The target was an HTH marR-type domain-containing protein from Streptomycetaceae.

Target sequence: MATPDHPPAAPAAPAESPRAEERIAADLAAVVSLLMRRMRAASSQGALTPSQRAVVGRLYTEGPTTTAALARAELVRPQSMRMILSALEEQALVERAPHPTDGRQVVFSVTEWGRQAIASVRQAKQSWLLDAIDTRLDAAERRTLAEATELLKRLVQE

Starting minibinder sequence: SEETKDLKDRKFNEFKRLVDEGASDEELEEFVDKAVEEMKSRGVSAPQIEKLLELILFYYYIF

Predicted complex (target, then binder):
Amino acid sequence: MATPDHPPAAPAAPAESPRAEERIAADLAAVVSLLMRRMRAASSQGALTPSQRAVVGRLYTEGPTTTAALARAELVRPQSMRMILSALEEQALVERAPHPTDGRQVVFSVTEWGRQAIASVRQAKQSWLLDAIDTRLDAAERRTLAEATELLKRLVQE
Amino acid sequence: SEETKDLKDRKFNEFKRLVDEGASDEELEEFVDKAVEEMKSRGVSAPQIEKLLELILFYYYIF
């Protein structure tokens, strides 16, 4: 397991020791990284390649589109995108349909089964996290974590 | 606009490249912070910045 970094020992002009806020930022970044790693490990569902993950994720987040548009967005050749999409179809994660205005083209979208598979992956991550909270934190600590979560939401908002 | 969509796609592809190169989570976070800042400075809309973050979340953190 990779260890969190210490707050940086950046050389400071005649500055005081690092402020508490600098330590908090460094520690938070390290801990979030470890947490994300553990949640990824807990949710290993049907191994998708990085290219397959990117394409499913794009279809899920940006909606249905064509092979050509996906290839442009992902900076790959159309033939490579066709192979990726074929593999995702074989797993029933995406489906093709005629293009609404150009019947010679097809549009790919995430299937209902694919949406359920994504939801199951998210549920598995949440189940691991819930178990960790239940087994490692007492009631007061859980309340503190809930408050910290609200603060984190504010940090990640624009 | 097409320019702002292109920038989003370029930043996502740069993120994927950093993952492939073995960048640490700290390095990836720093990249995302800088990418968001650059997109804001170039006038990219909040919805497009959110799309980048969703793509990154799905790619690196959901799976």

All structures and outcomes here were computed, and none was checked by experiment.

Binding-wise, the first mutant, K8R+D25G+K51N, was predicted to be impaired relative to its parent, the starting design. In the parent, K8 formed a salt bridge with target E62, D25 formed one with target R37, and K51 hydrogen-bonded to the backbone of target T61. The mutant could not be placed reliably, and no single substitution could be blamed. The parent was kept.

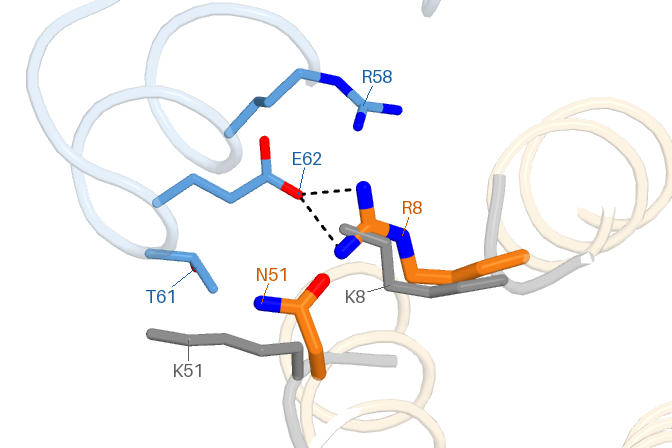
K8R and K51N near target R58, T61 and E62, with old side chains gray, new ones orange and target residues blue. Dashes in these pictures mark polar contacts in a single prediction; the text goes by what most predictions agree on, which may be fewer bonds.

For E54K, the prediction was probably no real difference in affinity. Binder E54, in helix 3, rested against target T61, which the lysine only grazed. Binder K51 also lost its hydrogen bond to T61. The tolerated charge reversal suggested that position 54 did not need an acid. The parent stayed.

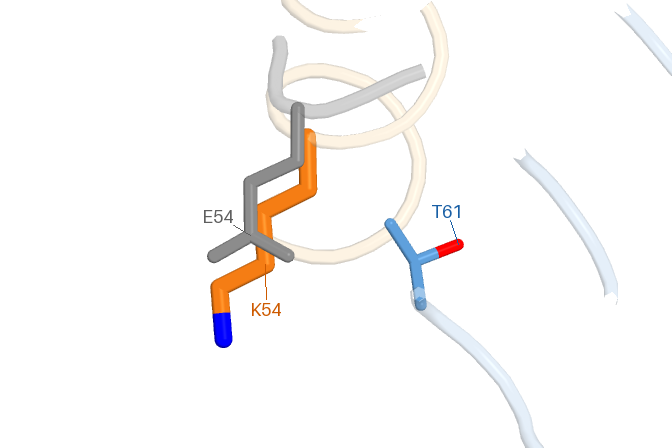
E54K beside target T61.

Against the target, E29N made for an essentially unchanged binder in the model. This helix 2 position lay at the fringe: glutamate brushed target A29, and asparagine brushed target S33. The charge apparently had little to do there, and the substitution was dropped.

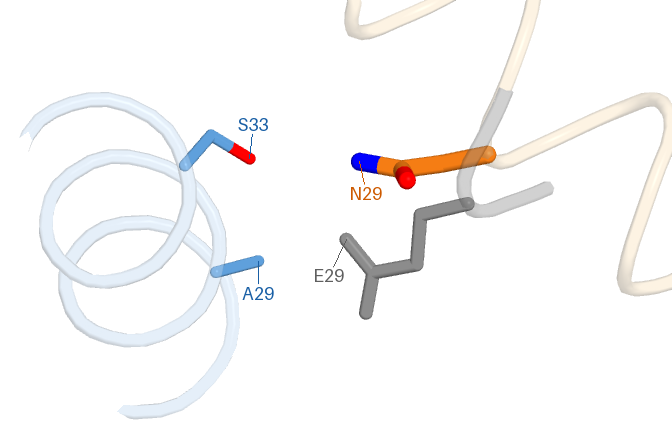
E29N with target A29 and S33.

With F12Y, predicted binding persisted at about the parent's level. Binder F12, in helix 1, lay against target A54, while tyrosine made only glancing contact with A54, R58 and E74. The added hydroxyl found no steady partner, and the mutant was set aside.

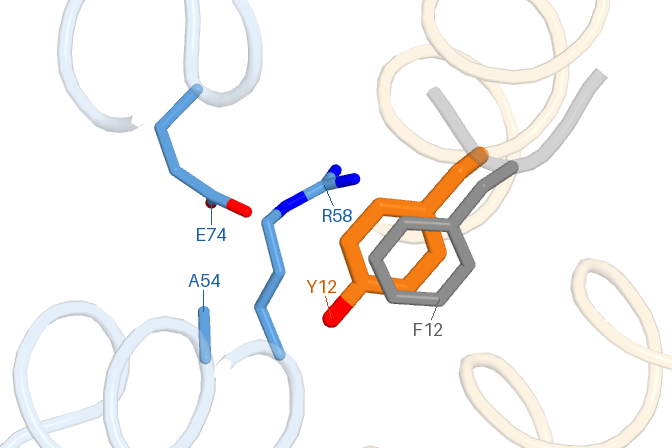
F12Y among target A54, R58 and E74.

F58Y was computed to be probably indistinguishable from the parent. Binder F58, in helix 3, nestled against target V56, G57, Y60 and I118. Tyrosine kept the last two but traded V56 and G57 for T61. This largely nonpolar patch seemed to accept either ring, and phenylalanine was retained.

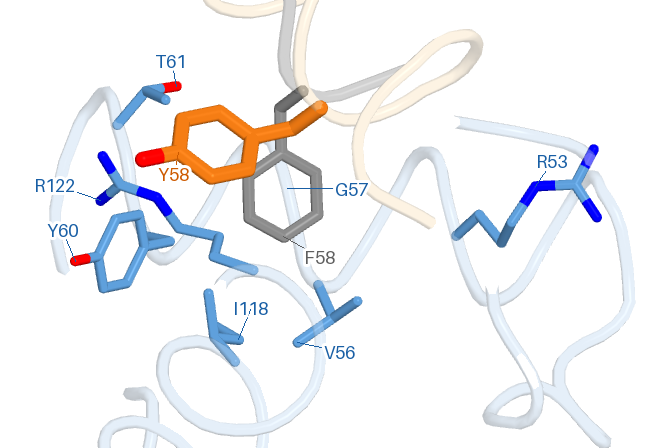
F58Y with target residues including V56, G57, Y60, T61 and I118.

The A46D mutant was expected to bind about equally well. Neither alanine nor aspartate at this helix 3 position touched the target consistently, which probably explained the indifference. The parent again stood.

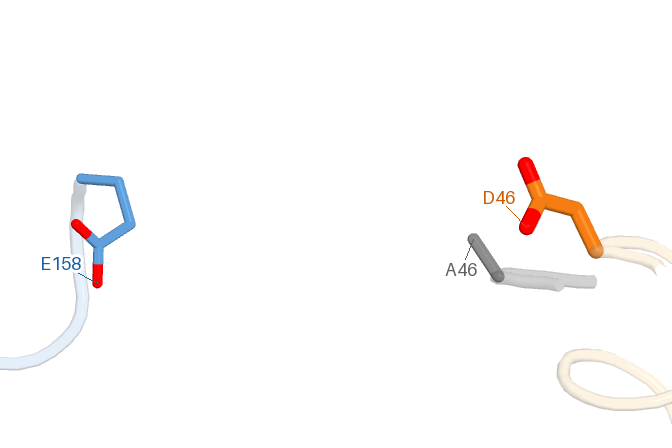
A46D with target E158.

Binding-wise, Y61F+I62M+F63A was predicted to be improved, and it became the parent. At the binder's C-terminus, Y61 had touched target M36 and made a backbone hydrogen bond to K125. F61 kept both and added packing against M39, R122 and K125. M62 lost the backbone bond that I62 had made to K125 but settled against target I118, V121 and R122. Binder F63 had covered target L48, R53, I118 and V121, whereas alanine made only faint contacts.

Methionine thus took over part of the surface vacated by the terminal ring. Its flexibility may have suited that nonpolar patch, although the gain could be assigned only to the substitutions together.

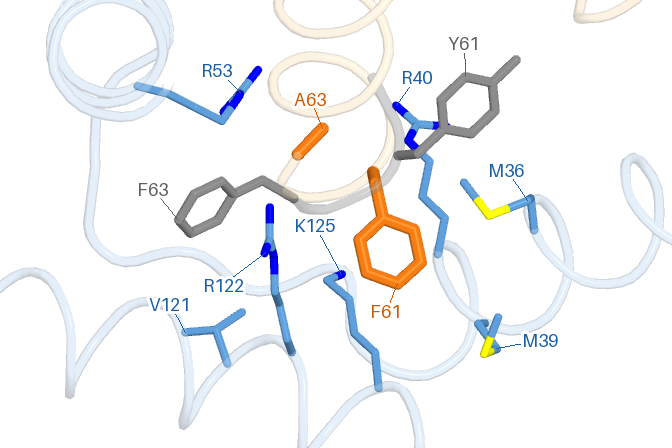
F63A and Y61F with target M36, M39, R40, R53, V121, R122 and K125.

For F15Y, the prediction was a large gain in affinity. Neither residue at this helix 1 position had lasting contact with the target. Elsewhere, binder F12 gained packing against target A54, and binder F58 against target V56. Tyrosine may have subtly adjusted how the binder's helices sat, but the contacts did not explain so large an effect. F15Y was carried forward.

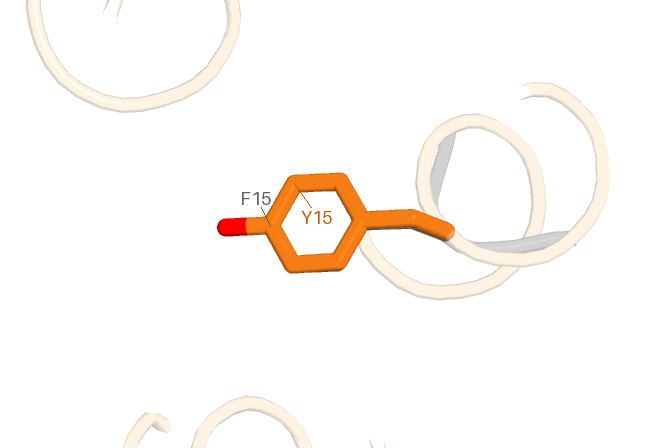
F15Y, with no target residue close enough to be drawn.

Against the target, Y59M made for an unchanged binder by prediction. Like tyrosine, methionine at this helix 3 position lay against target P50, R53 and A54 and made a backbone hydrogen bond to R53. The site appeared to need nonpolar bulk more than an aromatic ring. The parent kept Y59.

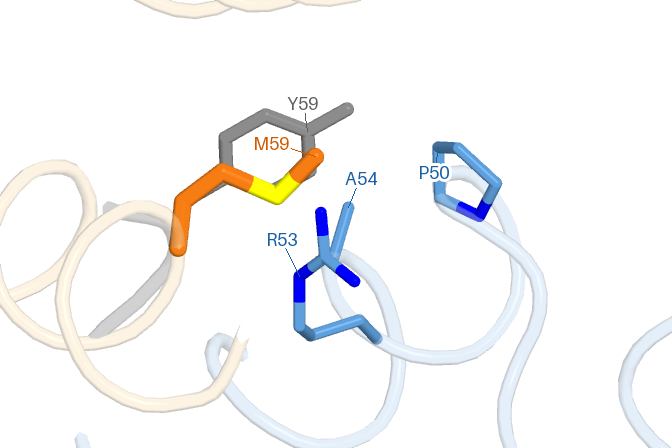
Y59M against target P50, R53 and A54.

With K51R, modelled binding held roughly steady. In this parent, K51 only skimmed target T61 and E62. Arginine packed against E62, as did binder L55, but no salt bridge formed, and binder F12 slipped off target A54. The changes may have offset each other, and lysine stayed.

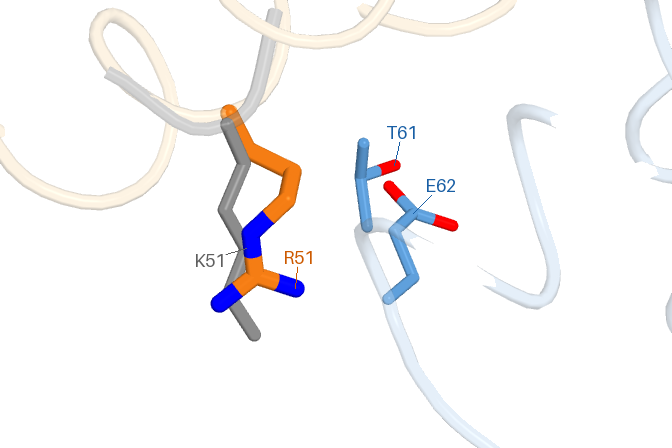
K51R near target T61 and E62.

K51L+L55K+Y59K was predicted to bind far more loosely than the parent and was discarded. The model found no dependable binding arrangement. Binder L55 had leaned on target R58 and T61, and Y59 on target P50, R53 and A54. Lysines there would replace hydrophobic packing with positive charge beside arginines, a plausible cause, though these substitutions were not separated from each other or from K51L.

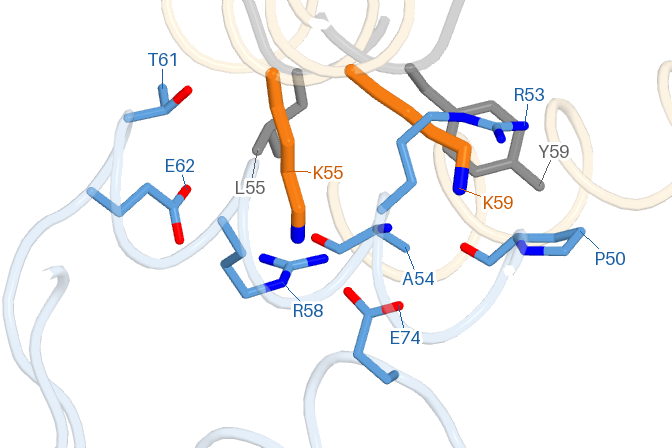
Y59K and L55K laid onto the parent's pose, with target residues including P50, R53, A54, R58 and T61.

The D25W mutant was expected to bind much worse. Binder D25, in helix 2, formed a salt bridge with target R37. Tryptophan instead spread over target S33, M36 and R37, while binder E26 picked up a salt bridge to R37. Elsewhere, binder F12 lost target A54 and binder F61 lost target R40. The bulky ring may have nudged the binder out of its fit, so covering more surface locally was no guarantee of a gain. D25 was retained.

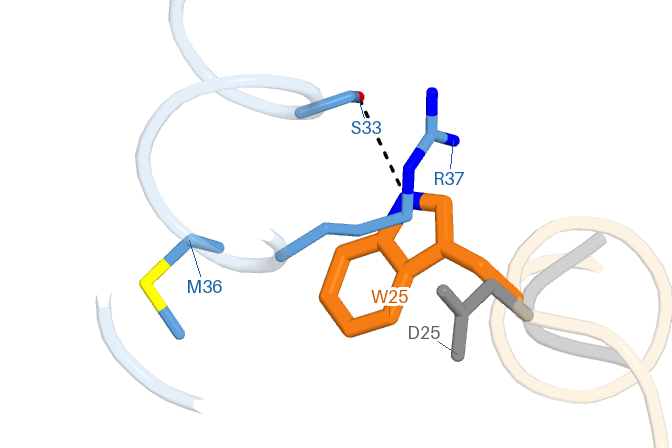
D25W with target S33, M36 and R37.

Binding-wise, N13L was predicted to be unchanged. Binder N13, in helix 1, hydrogen-bonded to the backbone of target A73 and touched E74 and L75. Leucine kept the packing but could not make the bond, while binder Y59 gained a hydrogen bond to target R53. The asparagine's bond seemed dispensable, but with no gain the parent stood.

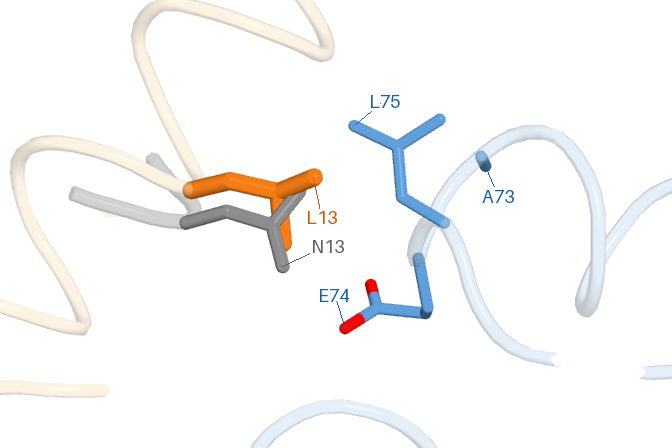
N13L beside target A73, E74 and L75.

For L57E, the model pointed to a gain in affinity. Leucine at this helix 3 position had packed against target M36, whereas glutamate formed a salt bridge with target R122. Pairing with that arginine probably outweighed the lost hydrophobic contact, as well as the loss of binder F12's packing on target A54. This mutant became the parent.

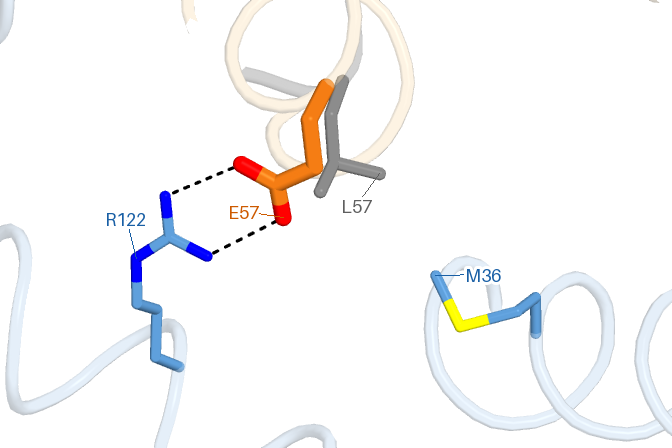
L57E with target M36 and R122.

Against the target, E29D made for a binder of about the same predicted strength. Glutamate had only brushed target S33, while the shorter aspartate formed a salt bridge with R37. Binder D25 already paired with that arginine, so a further acid may have been redundant. It was not adopted.

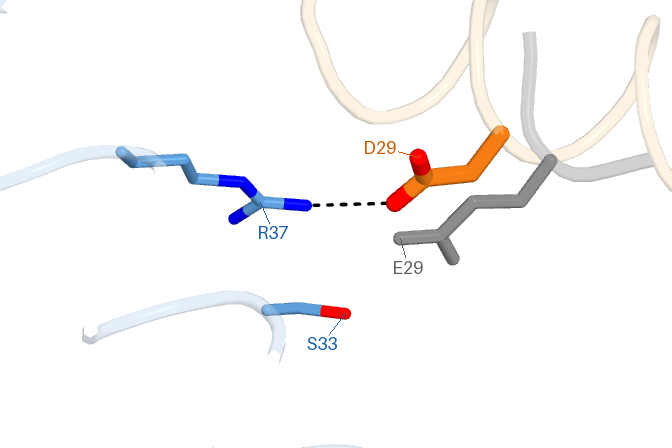
E29D near target S33 and R37.

With F12R, computed binding remained level with the parent's. F12 now made only light contact with target A54, R58 and E74. Arginine formed a salt bridge with E74, but binder K16 lost its own bridge to that residue, and the new charge sat near target R58. This looked like an exchange of partners with no net benefit, and F12 stayed.

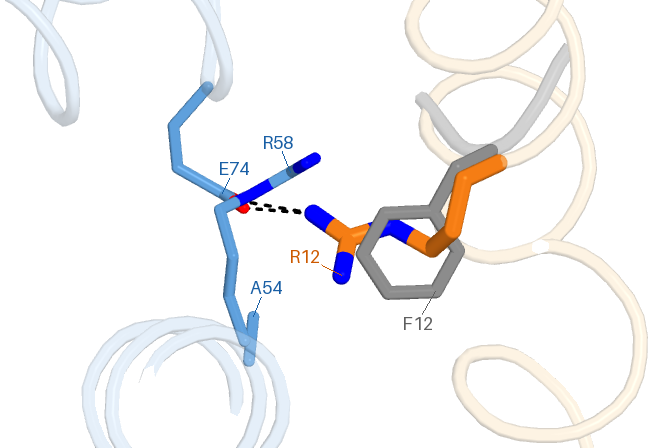
F12R among target A54, R58 and E74.

D9W+N13K+F61E was predicted to be far looser than the parent, and no trustworthy pose emerged. It removed the salt bridge from binder D9 to target R58, the hydrogen bond from binder N13 to target A73, and the ring of binder F61 from target M36, M39, R40 and K125. A charge against the methionines and an unpaired R58 were both plausible costs, but their shares were unknown. The mutant was rejected.

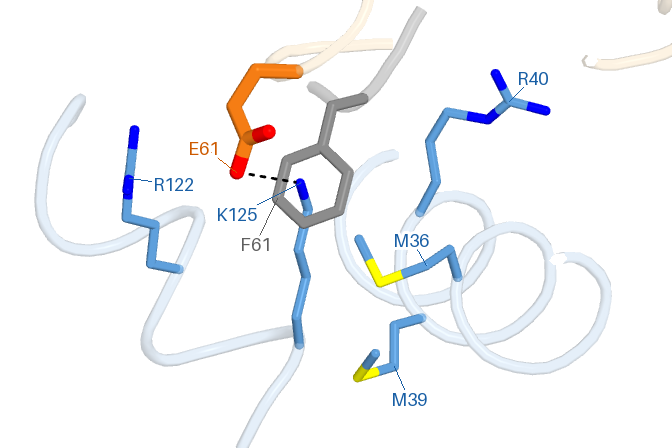
F61E with target M36, M39, R40, R122 and K125.

The best design overall carried F15Y+L57E+Y61F+I62M+F63A. It was predicted to bind far better than the starting design, with a confidently modelled interface.

Final sequence: SEETKDLKDRKFNEYKRLVDEGASDEELEEFVDKAVEEMKSRGVSAPQIEKLLELIEFYYFMA

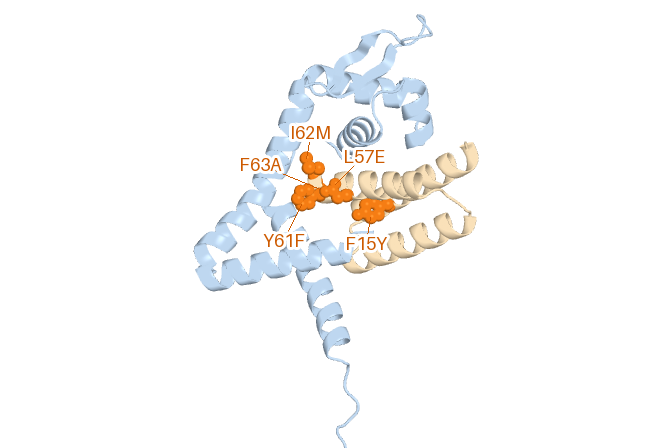
The final complex, with the target pale blue, the binder pale orange and side chains that differ from the start as orange spheres.

For this target, the predictions favored a largely hydrophobic face on binder helix 3. L55 lay against target R58 and T61, an aromatic ring at 58 against target Y60 and I118, and tyrosine or methionine at 59 against target P50, R53 and A54. F61 covered target M36 and M39, and M62 covered target I118 and V121, a pair favored in combination with a small residue at 63. Backbone hydrogen bonds joined binder positions 59, 60 and 61 to target R53, R40 and K125, respectively.

Around this core, the favored design matched the target's charges. Binder D6, D9, D25 and E57 paired with target R72, R58, R37 and R122, and binder K8 and K16 with target E62 and E74. Of these, only E57 was shown on its own to improve predicted binding. Tyrosine at binder position 15 was strongly favored despite lying outside the interface, while positions 12, 13, 29, 46, 51 and 54 tolerated the single substitutions tried.

The predictions argued against a bulky ring at binder position 25. Less certainly, because the evidence came from combined substitutions, they also disfavored charges at 55, 59 or 61 and the loss of the acid at 9.